Biochemist: The target is an HD domain-containing protein from Bacillota: MKEETNRCHRIIRHPLYCSQMDAIAADEKDRIYCGHNLQHALDVARIMRIYNGELALGISTDLIYAAALTHDIGRAVQYRTGIPHDRASAELAEQILPACGFDETETRQIAEAIRHHREYEKGSDISRTLGTLLCRADKESRLCFLCPAADTCKWPDTKKNHQLRI

The starting binder is a nanobody, numbered sequentially: QVQLVESGGGLVQPGGSLRLSCVASGFTVSDYYMNWFRQAPGKEREFVAGVLRNSGSTYYADSVKGRFTVSRDDAKNTVYLQMNSLKPEDTGVYYCKRFDITTLSDLWGQGTQVTVSS

The predicted pose of the binder on its target:
Amino acid sequence: MKEETNRCHRIIRHPLYCSQMDAIAADEKDRIYCGHNLQHALDVARIMRIYNGELALGISTDLIYAAALTHDIGRAVQYRTGIPHDRASAELAEQILPACGFDETETRQIAEAIRHHREYEKGSDISRTLGTLLCRADKESRLCFLCPAADTCKWPDTKKNHQLRI
Amino acid sequence: QVQLVESGGGLVQPGGSLRLSCVASGFTVSDYYMNWFRQAPGKEREFVAGVLRNSGSTYYADSVKGRFTVSRDDAKNTVYLQMNSLKPEDTGVYYCKRFDITTLSDLWGQGTQVTVSS
């Protein structure tokens, strides 16, 4: 029985995950810039998995998908309180992941990757690698070349994705 | 009987200091995100500072960084806002807020007036 390969599906079904994602959708109803939905999280996960394989990093697929699925779940908290979403997302992940079968070490590695993925890296080798992949994949997942709001987007032109990545 | 009671507001000269208190009843402050907001006359409430649940890590609005310090005393079930180097722009009603990250719901205190004027 491969219960651990189904752990990431348990995240998607977790009541707290669902309620946070529903709140993000409500808070982003009129947003003209890049959104933060499940499709975005899965795009991030898939890009991370490609890099993990191509660079032979050896990180389990469960850790990659769990980090990607949970990295933005604090967005509604940020909209409503001003607390940065990476900190809120990490705290929510620390509550959700154990309920989905992730052990204490796995949960800490994922939460630290989320908490620091937009900063210089500290922590374990796995947390730093996850955070680096997460940051890279998050940026590369965006279709700036199709974005109708590109002219007013806060990203500088050098950060934007002007072409399809393959 | 769940409530938040702010105190410590008052009139102070520019450059002065005040310490606000938010005493919580009916729940444990460390289980929730605890925030301070303020509202100047004719303006919207704005975030000032916050304390994350459990860890107690703190956050500040850019306008108050380096001047204000938020803290939490779990034994007294109380959140504090130490306000130093006060400016006239800091004038307003200061509210304590409990935010429940799991239900996304707010509990507000009644507020305490802070007036910074010469």

All structures and effects on binding here are computed by a model rather than measured.

Would R53P with S55H help or hurt the interaction? In CDR2, the binder's R53 forms a salt bridge with target E91 and a hydrogen bond to Q95, while S55 grazes E91.

Structural biologist: Hurt, by the prediction, so the starting design stays as the baseline. The model cannot place this variant reliably. Proline can make neither of arginine's bonds and restricts the loop, though the histidine may contribute too.

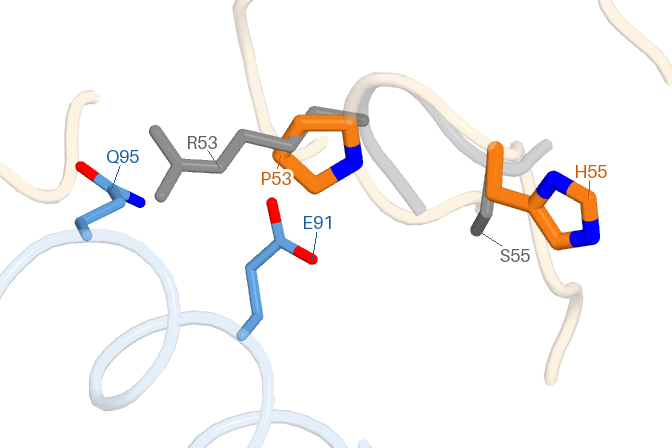
R53P and S55H near target E91 and Q95, with old side chains gray, new ones orange and target residues blue. In every panel, a dashed line is a polar contact in that particular model; the text counts only contacts that most of the models share.

Biochemist: Do L52W and I101V push affinity up or down? L52 rests against target I83 and E91. In CDR3, I101 contacts target V77 and L92, and its backbone hydrogen-bonds to Q20.

Structural biologist: Down, the model says, and no dependable pose emerges. Tryptophan may crowd its site, or the shorter valine may leave a hydrophobic gap.

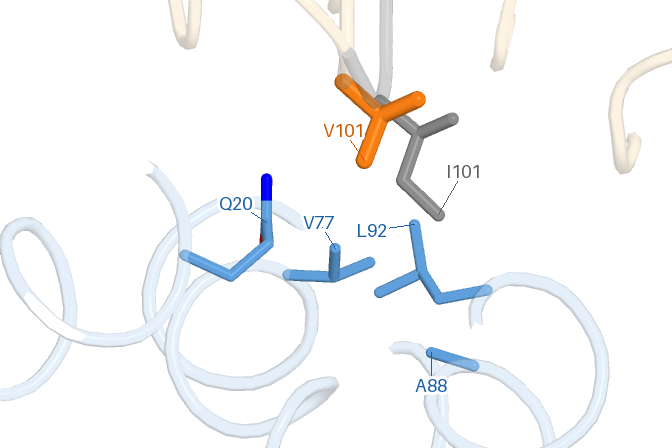
I101V with target Q20, V77, A88 and L92.

Biochemist: Which way does binding change for Y33N with S57R? Y33, in CDR1, lies against target V77, I83 and E91 and hydrogen-bonds to E91. S57, in CDR2, just brushes target R87.

Structural biologist: Predicted binding deteriorates, and the placement becomes uncertain. Asparagine lacks the ring's reach and surface, and the added arginine could repel target R87.

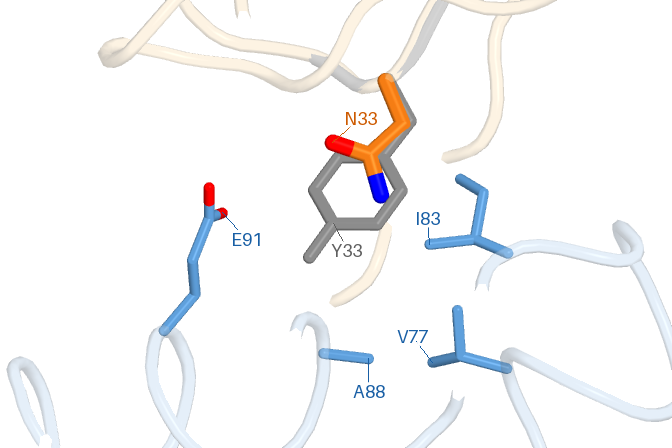
Y33N overlaid on the baseline pose, with target V77, I83, A88 and E91.

Biochemist: What would you expect from L52F and R53D? These replace the leucine against target I83 and E91 and the arginine bonded to E91 and Q95.

Structural biologist: Expect weaker binding, with no clear pose. Aspartate puts a negative charge where a positive one paired with target E91, a plausible cause, although phenylalanine's bulk could also matter.

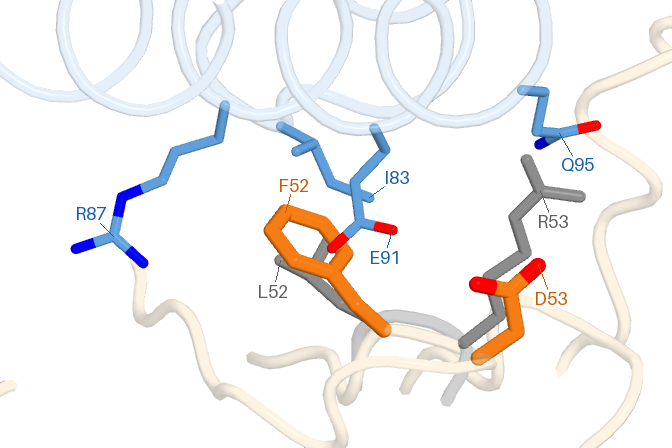
L52F and R53D with target I83, R87, E91 and Q95.

Biochemist: Tell me what L52E and T102G do to affinity. L52 touches target I83 and E91, and T102, in CDR3, sits against target L16.

Structural biologist: They raise predicted affinity greatly, and this variant becomes the baseline. E52 keeps the I83 contact and adds a salt bridge to target R87, while G102 only skims L16 and S19. Binder N35 gains contact with target T81, and Y33 loses V77. The new charge pair may outweigh E52's closeness to the similarly charged E91, but glycine's share cannot be separated out.

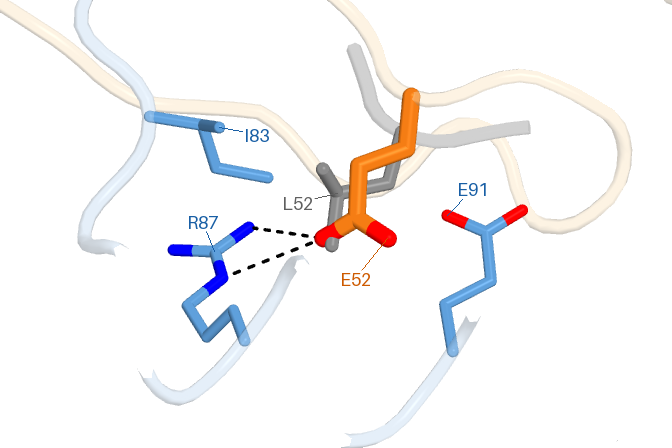
L52E with target I83, R87 and E91.

Biochemist: Where does affinity move with G102D and L104Y? G102 is barely in contact with target L16 and S19. L104, also in CDR3, leans on target Q20 and hydrogen-bonds to R80 through its backbone.

Structural biologist: Sharply downward in the prediction, with no trustworthy pose. A charge beside the hydrophobic L16 may be costly, or tyrosine may be too large for leucine's place.

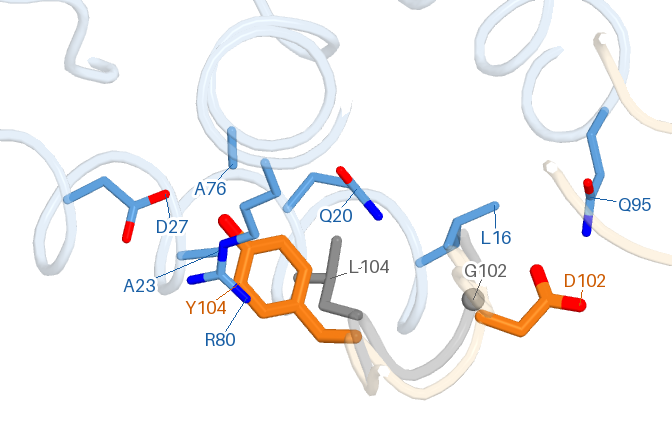
L104Y and G102D overlaid on the baseline pose, with target L16, Q20, A23 and R80.

Biochemist: Would Y33R and L104R help or hurt? Y33 now contacts target I83 and E91, keeping its hydrogen bond, and L104 meets target Q20 and R80.

Structural biologist: The model says they hurt badly, and it cannot settle on a complex. Arginine at 33 could in principle pair with target E91, but it gives up the flat ring against I83. At 104 it brings positive charge toward target R80, which may be unfavorable.

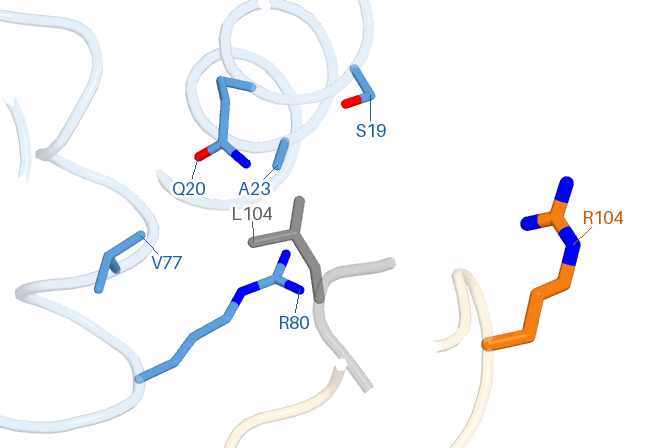
L104R overlaid on the baseline pose, with target Q20, A23, V77 and R80.

Biochemist: What's your view on Y59H with L104M, up or down? Y59, in CDR2, lies on the target loop at G82 and I83, and L104 has its contacts with Q20 and R80.

Structural biologist: Predicted affinity goes far down, although there is still a pose to inspect. H59 touches target I83, P84 and R87. M104 keeps the backbone bond and lies against target Q20, A23, A76 and R80. Binder Y33 regains V77, and around target R87, E52 packs closer and S57 gains a hydrogen bond while T58 loses its backbone one. That loss might matter, but these richer contacts don't really explain the drop.

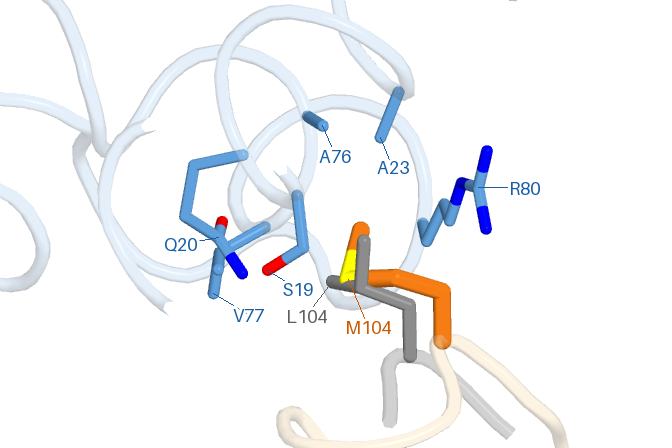
L104M with target Q20, A23, A76 and R80.

Biochemist: Give me the direction for R53G with Y59F. R53 lies along target E91, forming the salt bridge, and bonds to Q95. Y59 covers target G82 and I83.

Structural biologist: Steeply downward for modelled binding, with the pose left unresolved. Glycine removes the charge pair and loosens the loop. That seems more drastic than losing tyrosine's hydroxyl, but both changes arrive together.

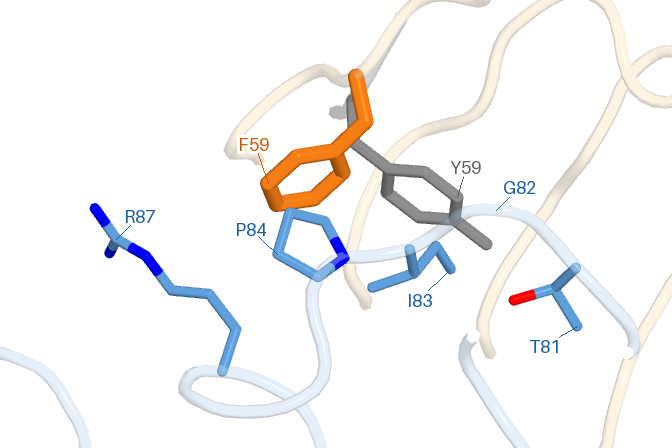
Y59F with target T81, G82, I83, P84 and R87.

Biochemist: What should I expect from Y33H and F99E? Y33 touches target I83 and bonds to E91, while F99, in CDR3, nestles against target V77, R80 and T81.

Structural biologist: Expect much weaker binding, and no reliable placement. Although target R80 is nearby, glutamate probably cannot replace a ring against V77 and T81. Histidine may also fall short of E91.

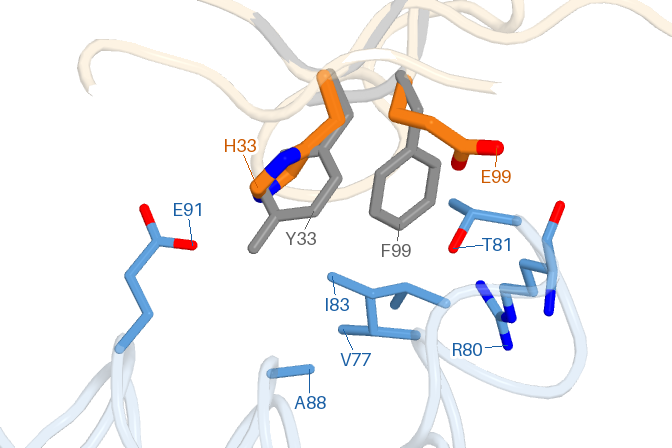
F99E and Y33H overlaid on the baseline pose, with target V77, R80, T81, I83 and E91.

Biochemist: What do R53K and L104D do to affinity? R53 engages target E91 and Q95, and L104 engages Q20 and R80.

Structural biologist: They lower it greatly in the model, which finds no convincing pose. Lysine keeps the charge but lacks arginine's flat, multi-donor tip, and aspartate removes leucine's nonpolar surface. Either could be responsible.

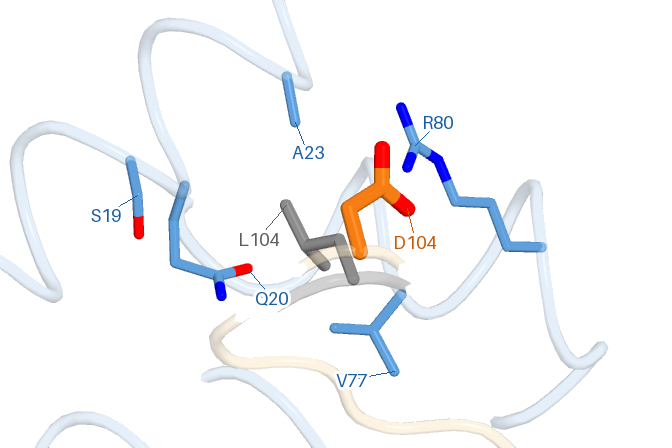
L104D overlaid on the baseline pose, with target Q20, A23, V77 and R80.

Biochemist: Which direction for E52Y with R53D? E52 touches target I83 and pairs with R87, close to E91, which is R53's partner.

Structural biologist: Far downward, as computed, and the pose is uncertain. Both salt bridges become impossible, and aspartate would face a like charge. The target's R87 and E91 seem to favor an acid and a base opposite them, in that order.

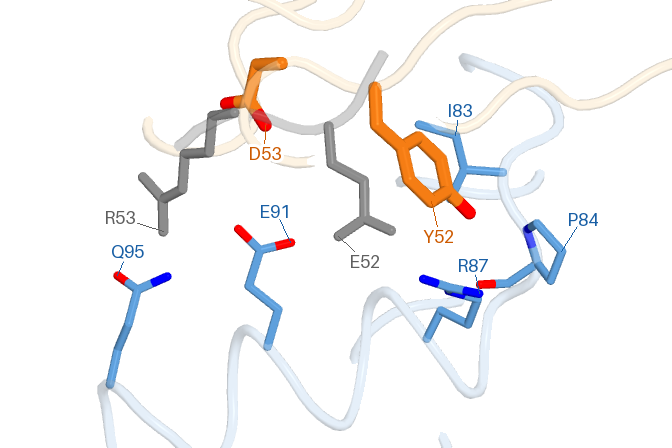
E52Y and R53D with target I83, R87, E91 and Q95.

Biochemist: Do S57A and Y59F help or hurt? S57 makes glancing contact with target R87, and Y59 rests on G82 and I83.

Structural biologist: They are predicted to hurt a great deal, leaving no credible pose. Each removes only a hydroxyl. Polar groups may be useful near target R87, but the baseline contacts don't account for so large an effect.

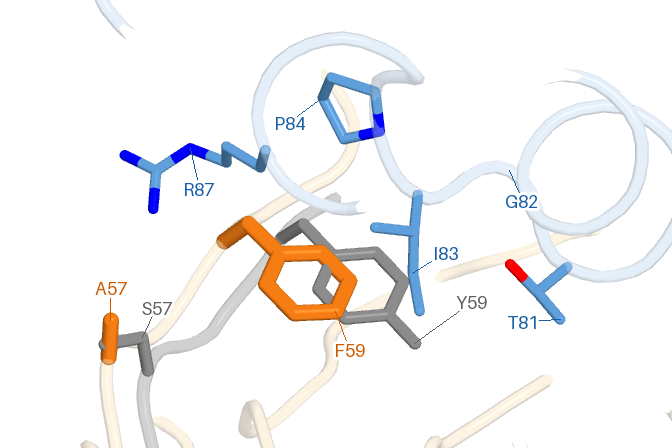
Y59F and S57A with target G82, I83, P84 and R87.

Biochemist: Up or down with Y33H and F99Y? Y33 has its contacts with target I83 and E91, and F99 with V77, R80 and T81.

Structural biologist: Well down in the prediction, without a dependable complex. Both positions stay aromatic, so that alone appears insufficient. The added hydroxyl at 99 may not fit, or histidine, shared with an earlier losing pair, may be the problem.

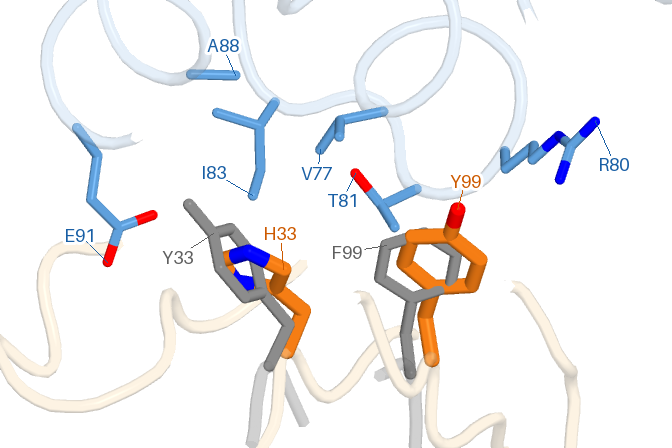
Y33H and F99Y with target V77, R80, T81, I83 and E91.

Biochemist: How does binding change for I101T with L104K? I101 sits against target V77 and L92 with a backbone bond to Q20, and L104 contacts Q20 and R80.

Structural biologist: Modelled binding deteriorates severely, and the binder has no well-defined position. Threonine brings a hydroxyl to a hydrophobic patch, and lysine brings positive charge near target R80. Both are plausible penalties.

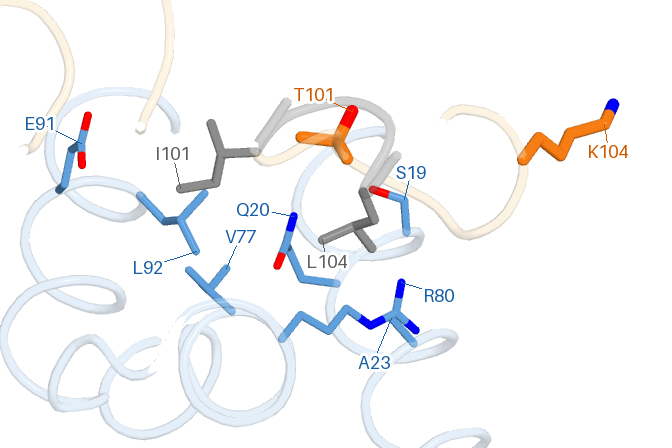
I101T and L104K overlaid on the baseline pose, with target Q20, V77, R80 and L92.

Biochemist: What would you expect from G102L and D106T? G102 skims target L16 and S19, and D106, also in CDR3, has no consistent contact with the target.

Structural biologist: Expect stronger binding, so both mutations join the baseline. L102 only brushes target L16 and Q20, and T106 still makes no lasting contact. Binder framework residue F37 now reaches target T81, while R53 loses its bond to Q95. The contacts offer little explanation, though a change in the shape of CDR3 is possible.

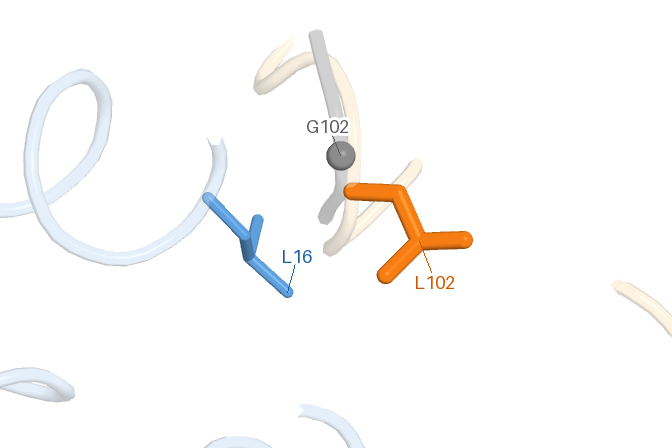
G102L beside target L16.

Biochemist: Tell me what E52L and L102T do. E52 touches target I83 and forms the salt bridge with R87, near E91. L102 lightly touches target L16 and Q20.

Structural biologist: They lower predicted affinity greatly. With both starting residues back, L52 keeps I83 but has no salt bridge, and T102 settles against L16. Binder Y33 regains target V77, but T58 loses its backbone bond to R87, Y59 leaves G82, and R53 no longer packs along E91. This suggests E52 helps seat all of CDR2, although position 102 has again changed with it.

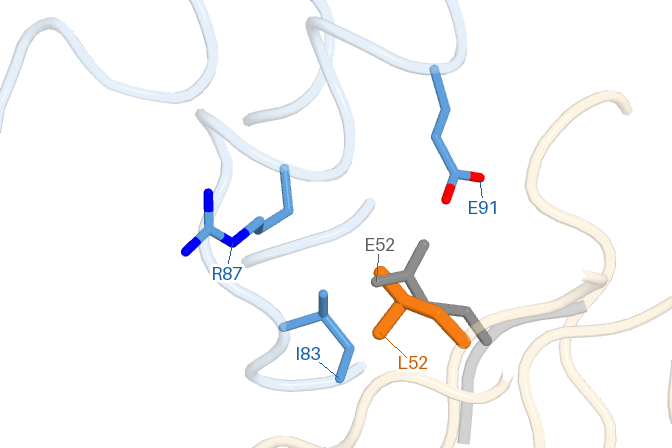
E52L with target I83, R87 and E91.

Biochemist: Which way does affinity move with I101T and L104I? I101 contacts target V77 and L92 and bonds to Q20 through its backbone, while L104 rests on Q20.

Structural biologist: Strongly downward, by the prediction, with no reliable pose. Threonine again may suit the hydrophobic patch poorly, and isoleucine's branching next to the backbone could disturb the loop.

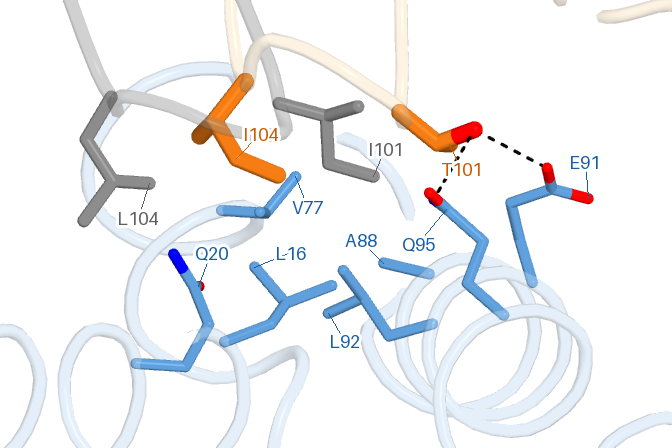
I101T and L104I with target Q20, V77 and L92.

Biochemist: So which design comes out best?

Structural biologist: The one carrying L52E, T102L and D106T relative to the start. It is predicted to bind far better, with a confidently modelled interface: QVQLVESGGGLVQPGGSLRLSCVASGFTVSDYYMNWFRQAPGKEREFVAGVERNSGSTYYADSVKGRFTVSRDDAKNTVYLQMNSLKPEDTGVYYCKRFDILTLSTLWGQGTQVTVSS

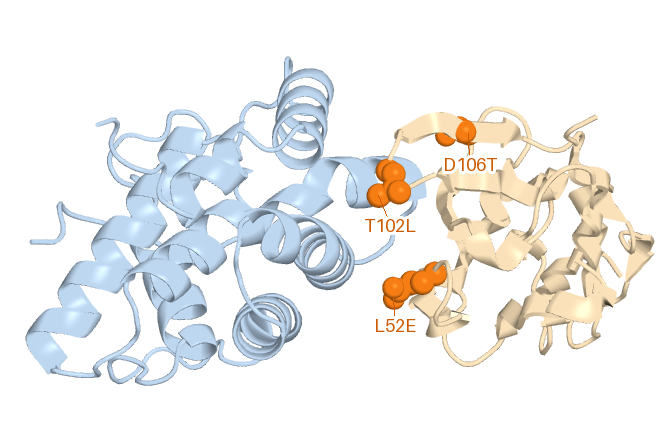
The whole final complex, with the target pale blue, the binder pale orange and side chains that differ from the start as orange spheres.

Biochemist: And what does this target want from a binder?

Structural biologist: The predictions favor paired charges in CDR2: an acid at 52 for target R87 and arginine at 53 for E91, with the backbone of T58 also bonding to R87. Beside them, they favor tyrosine at 33 against target I83 and E91, and tyrosine at 59 over the loop from G82 to P84. Binder N35, F37, F47 and F99 gather around target T81, and K97 bonds to the backbone of R80.

In CDR3, they favor nonpolar side chains: phenylalanine at 99 and isoleucine at 101 against target V77, with I101 also reaching L92, and leucine at 104 on Q20. Glycine and leucine at 102 both appear in improved designs, so size alone is no guide there.

They argue against aromatics at 52, replacing R53 or Y33, and charged or polar substitutions at 99, 101 and 104. Even conservative swaps fare poorly, and extra contacts guarantee nothing. Because every round changes two residues, these preferences for individual positions remain inferences.